The target is the signal transduction histidine kinase subgroup 3 dimerisation and phosphoacceptor domain-containing protein from Bifidobacterium aerophilum.

Target sequence: MPTTPVTLTAGVAAAMPSARELQIIRMLADGDPAGETAMLRDHFHGVAGRLEALGFATDVALSDSLPQRYDVEAVNVLRDLIDETGNNIAKHARPHADCAIRITLDDRQATLAALNRVRTGSGNFNGSLDFGTVLRTKAEHIRRIGGTLDHTVHGTTWTLSARLPLHS

Starting minibinder: SLDRPPRPGEVIVRVMAREVDPGGVATDYDLLFIVPRSQADAFMAQSRRRLEHQKIEVIRIAVI

Backbone model:
Amino acid sequence: MPTTPVTLTAGVAAAMPSARELQIIRMLADGDPAGETAMLRDHFHGVAGRLEALGFATDVALSDSLPQRYDVEAVNVLRDLIDETGNNIAKHARPHADCAIRITLDDRQATLAALNRVRTGSGNFNGSLDFGTVLRTKAEHIRRIGGTLDHTVHGTTWTLSARLPLHS
Amino acid sequence: SLDRPPRPGEVIVRVMAREVDPGGVATDYDLLFIVPRSQADAFMAQSRRRLEHQKIEVIRIAVI
Repeated sequence: MPTTPVTLTAGVAAAMPSARELQIIRMLADGDPAGETAMLRDHFHGVAGRLEALGFATDVALSDSLPQRYDVEAVNVLRDLIDETGNNIAKHARPHADCAIRITLDDRQATLAALNRVRTGSGNFNGSLDFGTVLRTKAEHIRRIGGTLDHTVHGTTWTLSARLPLHS
Repeated sequence: SLDRPPRPGEVIVRVMAREVDPGGVATDYDLLFIVPRSQADAFMAQSRRRLEHQKIEVIRIAVI
């Protein structure tokens, strides 16, 4: 039993793969919306945990799961956006402030909504709100895959809203 | 690949990884995948994440 046909990816390096080796090959080759959703949720909760360790009161939620068909690029962009959202909050939010990040997945798209209170009088406050270089790069990438990203400060509340298609 | 060569627009990605079971026994993996060229970078990033999530150490992932 030297090889196993794979429609998307090539077979096995070893002539007679172990059961564990085949399991790894299928995991990498066939896609796994439930597993990918679990990893995304773990990544998201990791970001929330770091914010809590810094003293923020975080309210985070990831709803539903990835559809059966999804583009890995879209998931990668979403993971990057989660990281950047967390970094933004950590860098610029008022100490001990409430913050919220909500992600919804459905059969066509992911949405991310984030909200926090920003520091007043911070030495980097204006530069932080103008982290536009990183957000502009993310917005351009999101737009190239058919999505949108908007962010604004209203009073002392920063909000971010993004939508990205999960497949083309 | 072991089953077929890559078609036009496809590349081969090599995944080398190492897993240590609870008993301390290490297993090395050296896997080849045929992947559309346009998806190769995403596949490599995803494969790294999936392996690491399973506590499998990535030695190298590369297009060959």

Nothing was measured in the laboratory: all structures and effects on binding described here are a model's predictions.

## Round 1: position 36

The swap P36->Q replaced a proline on the binder's second strand that only grazed target L8. Predicted binding was essentially unchanged, and the starting design was kept. Glutamine found no lasting contact, so the proline's light touch probably mattered little.

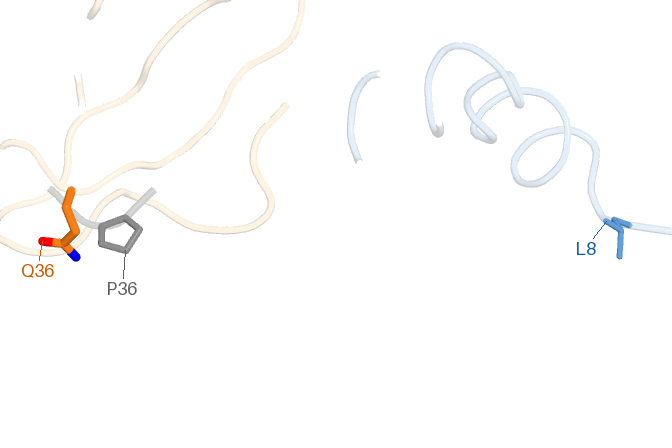
P36->Q near target L8, with the old side chain in gray, the new one in orange and target residues in blue. Throughout, dashed lines are the polar contacts of just the one model drawn; the text goes by what most predictions agree on, which may be fewer bonds.

## Round 2: position 50

R50->I changed a helix arginine that lay against target M27, L28 and M39, formed a salt bridge with E36, and hydrogen-bonded to Y70 and the M27 backbone. The variant was a better predicted binder and became the best design so far. Isoleucine kept only the contacts with M27 and L28, while binder Q46 took up a hydrogen bond to target Y70. A compact hydrocarbon side chain probably suits this nonpolar patch, sparing the cost of partly burying a charge.

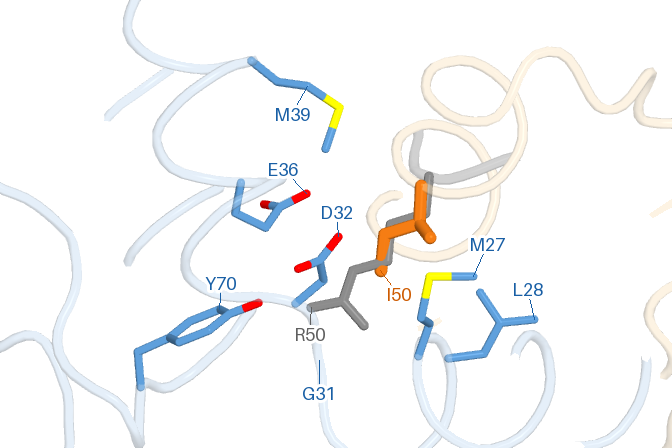
R50->I with target M27, L28, E36, M39 and Y70.

## Round 3: position 54

Q54->A shortened a helix residue that hydrogen-bonded to target R20 and rested against M27. The swap was computed to be neutral and was not kept. Alanine held neither contact, so this version of the binder apparently did not depend on them.

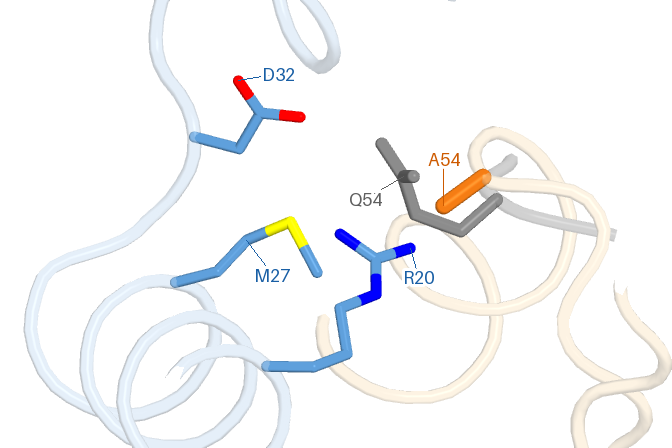
Q54->A with target R20, M27 and D32.

## Round 4: position 46

Q46->K replaced the helix glutamine that hydrogen-bonded to target Y70 and leaned on V72. It underperformed in silico and was dropped. Lysine still met V72 and bonded to the target's L28 backbone, and binder S47 settled against L28. The bond to Y70 was gone, however, and these gains apparently did not make up for it.

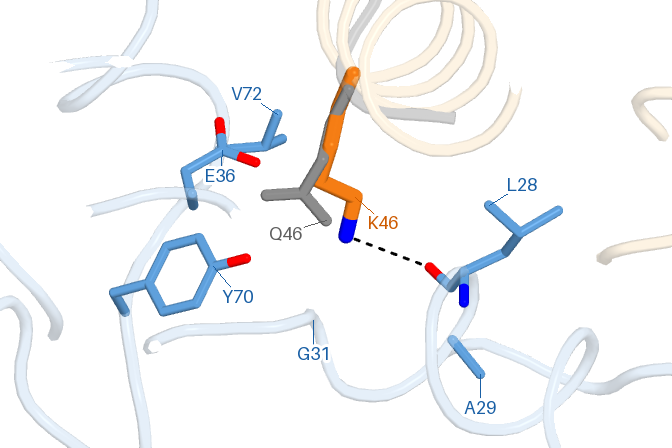
Q46->K with target L28, Y70 and V72.

## Round 5: positions 1, 46, 47 and 56

In S1->L/Q46->K/S47->A/I56->F, the original loop residue S1 had a backbone hydrogen bond with target V12, and Q46 met Y70 and V72. Helix residue S47 brushed target L28, and loop residue I56 touched I24. The combination was a poorer predicted binder and was set aside. Binder L1, A47 and F56 lay against target A15, L28 and I24 respectively, while K46 again exchanged Y70 for the L28 backbone. Lysine had been unfavorable alone and may account for the loss, but the other swaps cannot be judged separately.

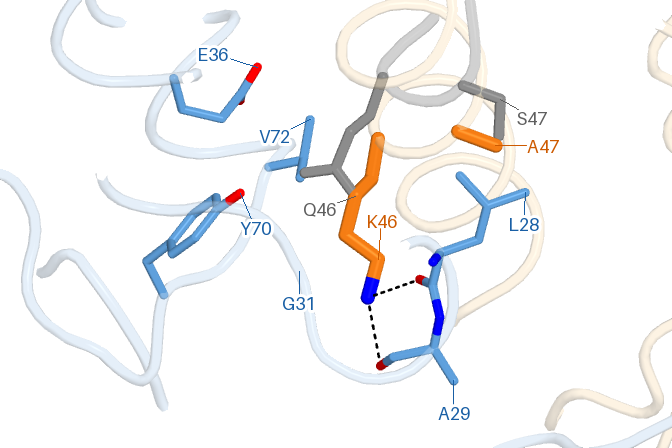
Q46->K and S47->A with target L28, Y70 and V72.

## Round 6: position 32

L32->D changed a second-strand residue whose backbone hydrogen-bonded to that of target G11. The variant performed about equally in silico and was not adopted. Aspartate paired with the target's A10 backbone instead. A main-chain contact can be indifferent to the side chain, which may explain the tolerance.

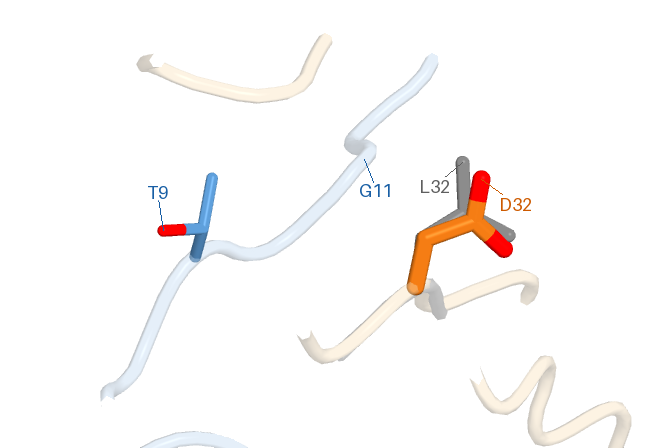
L32->D with target T9 and G11.

## Round 7: positions 33, 39, 46 and 53

F33->K/Q39->E/Q46->R/H53->Y altered the second strand and the helix together. Binder F33 had covered target I25, L28 and A29, Q39 had skimmed V6, Q46 had met Y70 and V72, and H53 had touched M39. The set outperformed the best design so far in silico, and all four swaps were carried forward.

The binder repositioned, with K33 touching only target A29 and E39 just reaching V72. R46 stretched along target E36, Y70 and V72, and Y53 covered A38 as well as M39. Binder Q54 also gained target I24. Broader contact along the helix may have outweighed the lost phenylalanine contacts, though no single swap could be credited.

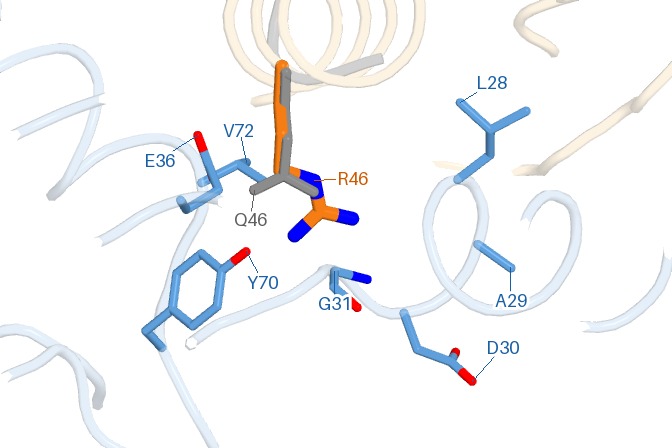
Q46->R with target E36, Y70 and V72.

## Round 8: position 29

Y29->N removed a second-strand aromatic ring that rested on target E21 and I24. Computed binding stayed about level, and tyrosine was retained. Asparagine still reached I24, which suggests that a large ring was not essential at this spot.

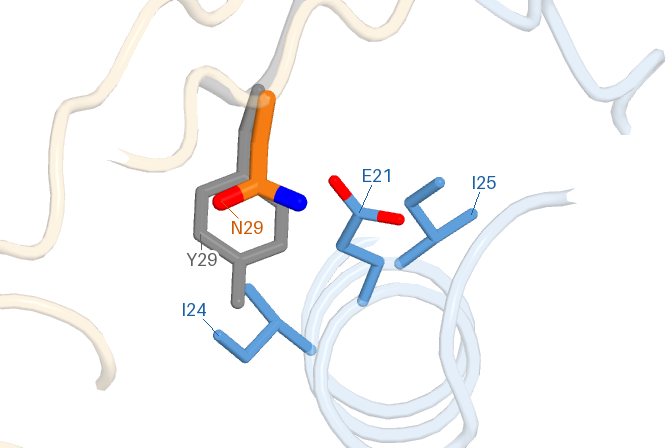
Y29->N with target E21, I24 and I25, the old binder overlaid on the new pose.

## Round 9: position 33

K33->P replaced the strand lysine that touched target A29. This was computed to be unfavorable, so lysine stayed. Proline made no persistent contact, and the binder moved, separating its T27 from target E21 and its R46 from E36. Proline restricts the backbone and lacks an amide hydrogen, so it may have distorted the strand as well as giving up A29.

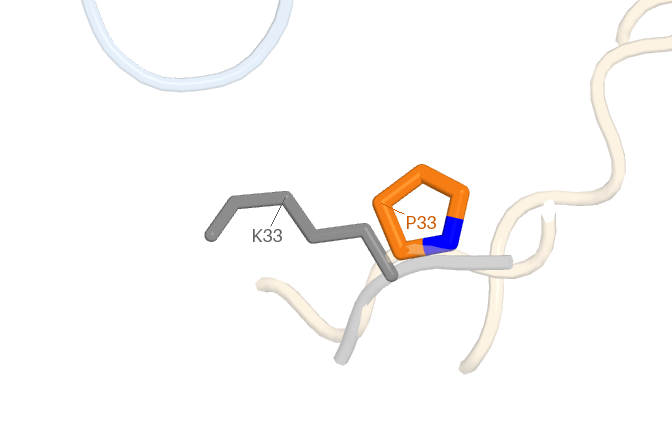
K33->P, with the old binder overlaid on the new pose.

## Round 10: position 19

E19->D shortened the first-strand acid that formed a salt bridge with target R20. The result was a far poorer predicted binder and was discarded. Aspartate kept the bridge, but the binder shifted and its R49 left target M39. Holding the same charge pair with a shorter side chain may have pulled the rest of the interface out of place.

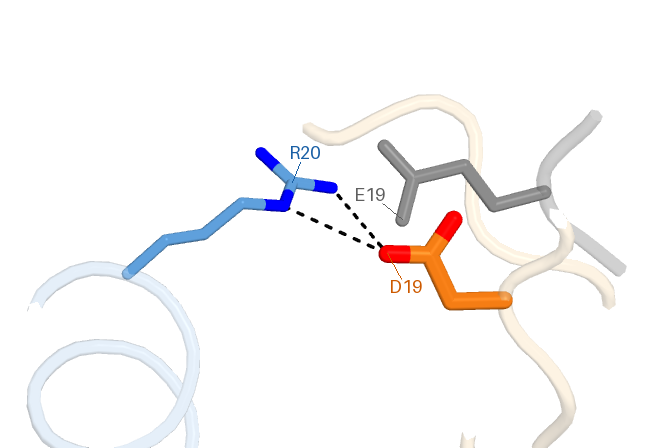
E19->D with target R20.

## Round 11: positions 15, 19, 51 and 54

V15->A/E19->L/L51->V/Q54->E changed two first-strand and two helix residues. Binder V15 had been at the edge of target L28, and L51 lay directly against it. E19 had paired with target R20, while Q54 hydrogen-bonded to R20 and touched I24. The variant underperformed by a wide margin in silico and was not kept.

In the rearranged complex, binder A15, V51 and the unchanged F43 all lost target L28. L19 lay against target E21, and E54 took over the salt bridge to R20. Uncovering L28 and removing the acid at 19 are both plausible causes, which this round could not separate.

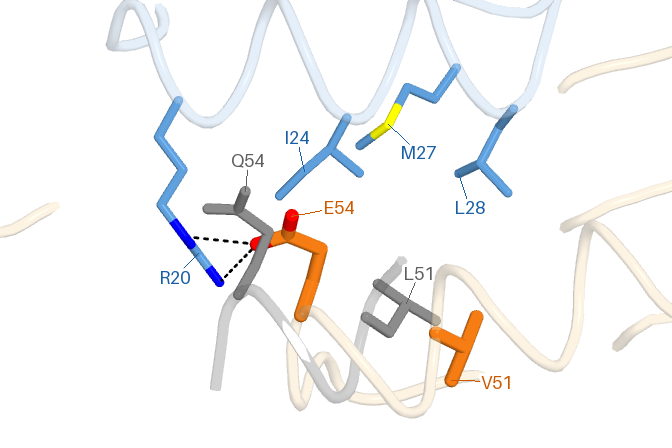
Q54->E and L51->V with target R20, I24, M27 and L28.

## Round 12: position 49

R49->E reversed the charge of a helix residue that formed a salt bridge with target E36, hydrogen-bonded to N76 and touched M39. The arginine also lay against target R79, a like charge. The reversal was computed to be strongly unfavorable and was rejected. Glutamate paired with R79 but lost the other contacts, and the binder moved, its R46 now bridging to E36. Engaging E36 and N76 from position 49 seemed to matter more than relieving the repulsion.

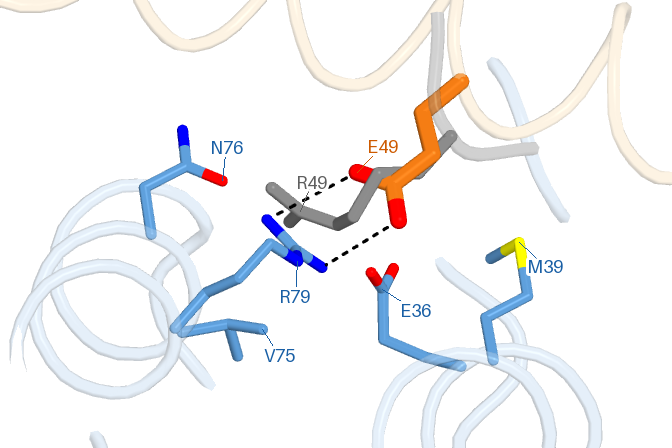
R49->E with target E36, M39, N76 and R79.

## Round 13: position 54

Q54->A was tried again, now that the glutamine touched target I24 while bonding to R20. This time the design was a much poorer predicted binder, and glutamine stayed. Alanine reached R20 only through its own backbone and lost I24. The binding arrangement adopted in round 7 probably relied more on this side chain, so the neutral result of round 3 no longer applied.

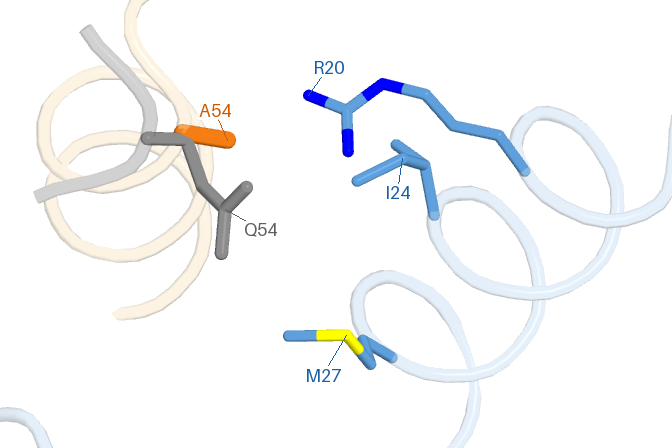
Q54->A with target R20, I24 and M27.

## Round 14: position 41

D41->G removed a helix side chain that had only marginal contact with target N76. The variant underperformed in silico and was left behind. Glycine made no stable contact, and binder R46 traded target E36 for the L28 backbone. These small changes do not clearly explain the loss, but glycine's flexibility may have weakened the helix.

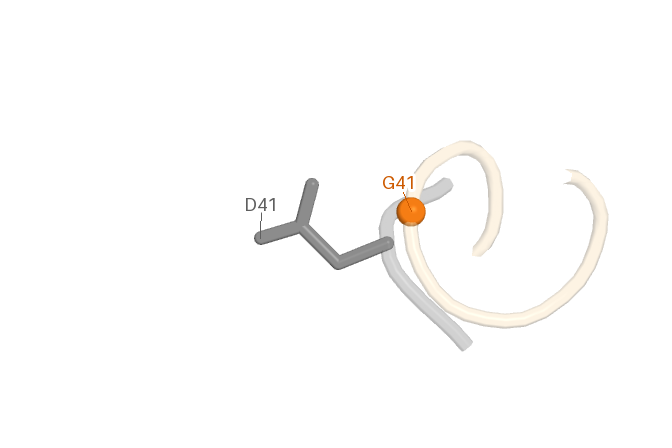
D41->G in the binder's helix.

## Round 15: position 36

P36->Q returned, on a design in which the proline had no consistent target contact. It was computed to be favorable and gave the new best design so far. Glutamine did not engage the target either. Elsewhere, binder L31 regained target I25, E39 formed a salt bridge with R69, and R46 left E36 and bonded to the L28 backbone. Releasing the proline's constraint may have let the strand and helix settle differently, an indirect benefit not seen in round 1.

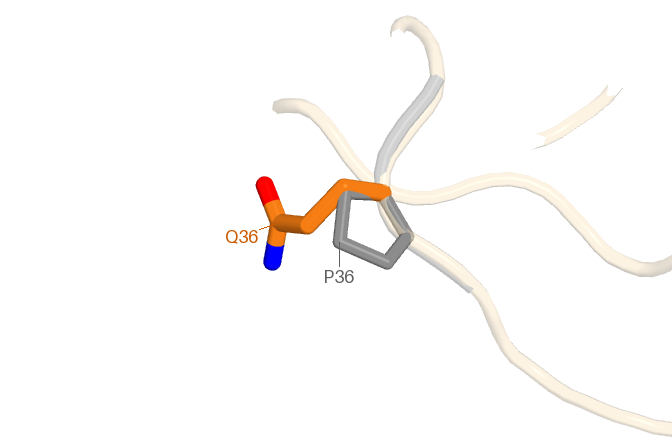
P36->Q, with the old binder overlaid on the new pose.

## Round 16: position 54

Q54->D put a shorter, acidic residue in place of the glutamine, which bonded to target R20 and lay across I24 and M27. The variant fell far behind in silico and was dropped. Aspartate made a salt bridge with R20 but reached neither nonpolar residue, and the binder shifted, breaking the pair between its E39 and target R69. As with alanine in round 13, the side chain was probably too short for this arrangement.

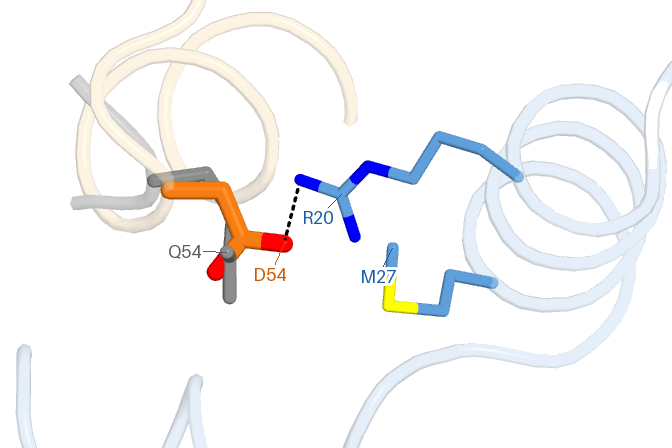
Q54->D with target R20 and M27, the old binder overlaid on the new pose.

## Round 17: position 46

R46->N replaced an arginine that by now hydrogen-bonded to the backbone of target L28 and A29 and ran alongside G31, Y70 and V72. The swap was computed to be highly unfavorable and was not adopted. Asparagine touched only V72. As the binder moved, its E39 lost target R69 and its R49 lost close contact with E36 and V72. Asparagine can donate hydrogen bonds, but it apparently lacked the reach.

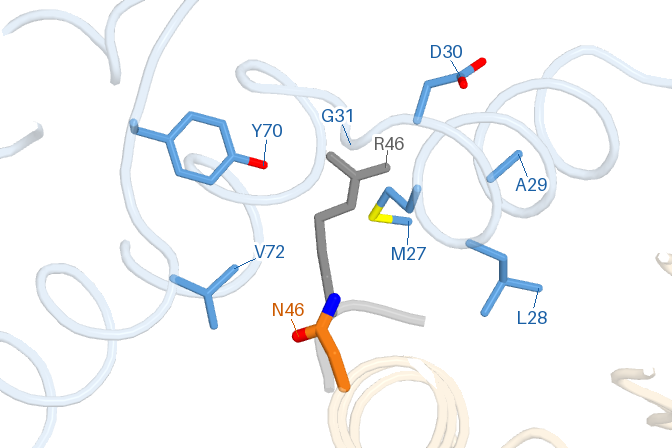
R46->N with target L28, A29, G31, Y70 and V72.

## Round 18: position 46

R46->L put a nonpolar residue in place of the same arginine, which spanned the gap from the target's L28 and A29 backbone to Y70 and V72. This too was a far poorer predicted binder, so arginine remained. Leucine kept only V72, and the binder shifted with the same losses at E39 and R49. The site seemed to reward reaching both the backbone and Y70, which arginine's long, branched tip allowed and lysine had not managed earlier.

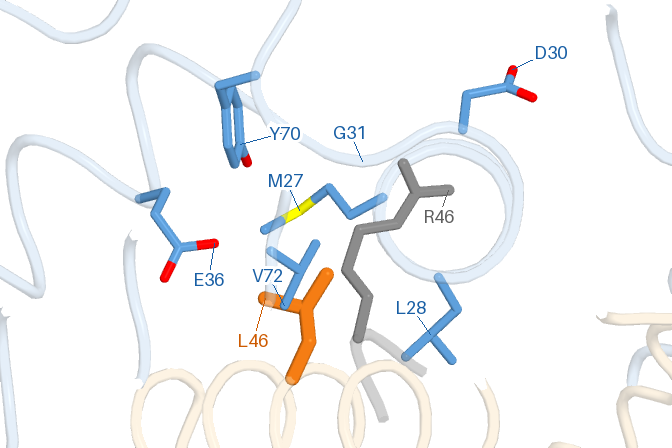
R46->L with target L28, G31, Y70 and V72.

## Round 19: position 33

K33->F restored the starting residue in place of a lysine that touched target T4 and A29, hydrogen-bonding to T4 and the A29 backbone. The two designs were about even in silico, and lysine was kept. Phenylalanine again covered target I25, L28 and A29, while the binder moved and its E39 lost R69. Nonpolar contact apparently balanced the lost polar bonds, suggesting that F33->K was not the main source of the gain in round 7.

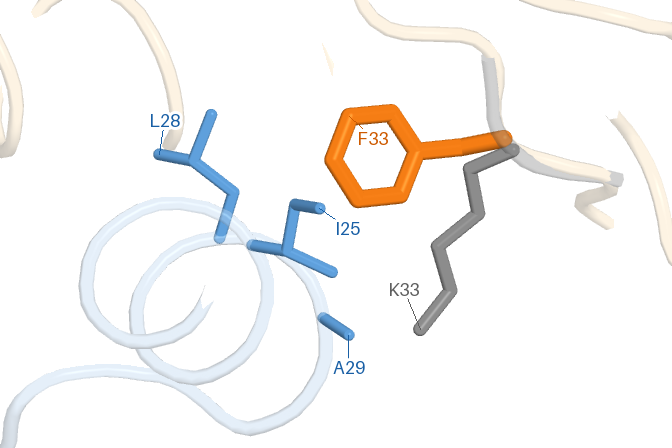
K33->F with target I25, L28 and A29, the old binder overlaid on the new pose.

## The resulting design

The best design overall came from round 15 and carried F33->K/P36->Q/Q39->E/Q46->R/R50->I/H53->Y. It was a far better predicted binder than the start, and its interface was modelled with confidence.

Final sequence: SLDRPPRPGEVIVRVMAREVDPGGVATDYDLLKIVQRSEADAFMARSRRILEYQKIEVIRIAVI

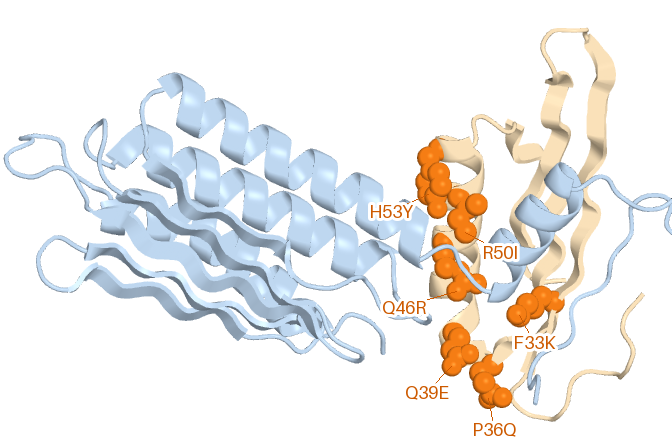
The final complex, with the target in pale blue, the binder in pale orange and side chains that differ from the start as orange spheres.

## What this target wants

The predictions favored nonpolar cover of target I24, I25, M27 and L28, supplied by binder Y29, L31, F43, I50, L51 and I56, with long polar side chains around it. At binder position 50, isoleucine was preferred to arginine. Position 46 favored arginine, reaching the target's L28 and A29 backbone and Y70, and position 49 favored arginine facing E36 and N76. Target R20 was best served by glutamate at 19 and glutamine at 54, the latter also covering I24 and M27. Binder Y53 met target D32 and M39, and E39 paired with R69, but neither swap was tested alone.

Position 33 accepted lysine or phenylalanine, positions 29 and 32 tolerated small polar residues, and glutamine at 36 helped only in the later design. The predictions argued against shortening binder residues 19, 46 or 54 in the final arrangement, and against lysine at 46, an acid at 49, proline at 33 and glycine at 41. Keeping or gaining a salt bridge did not rescue predicted binding when the surrounding contacts were lost.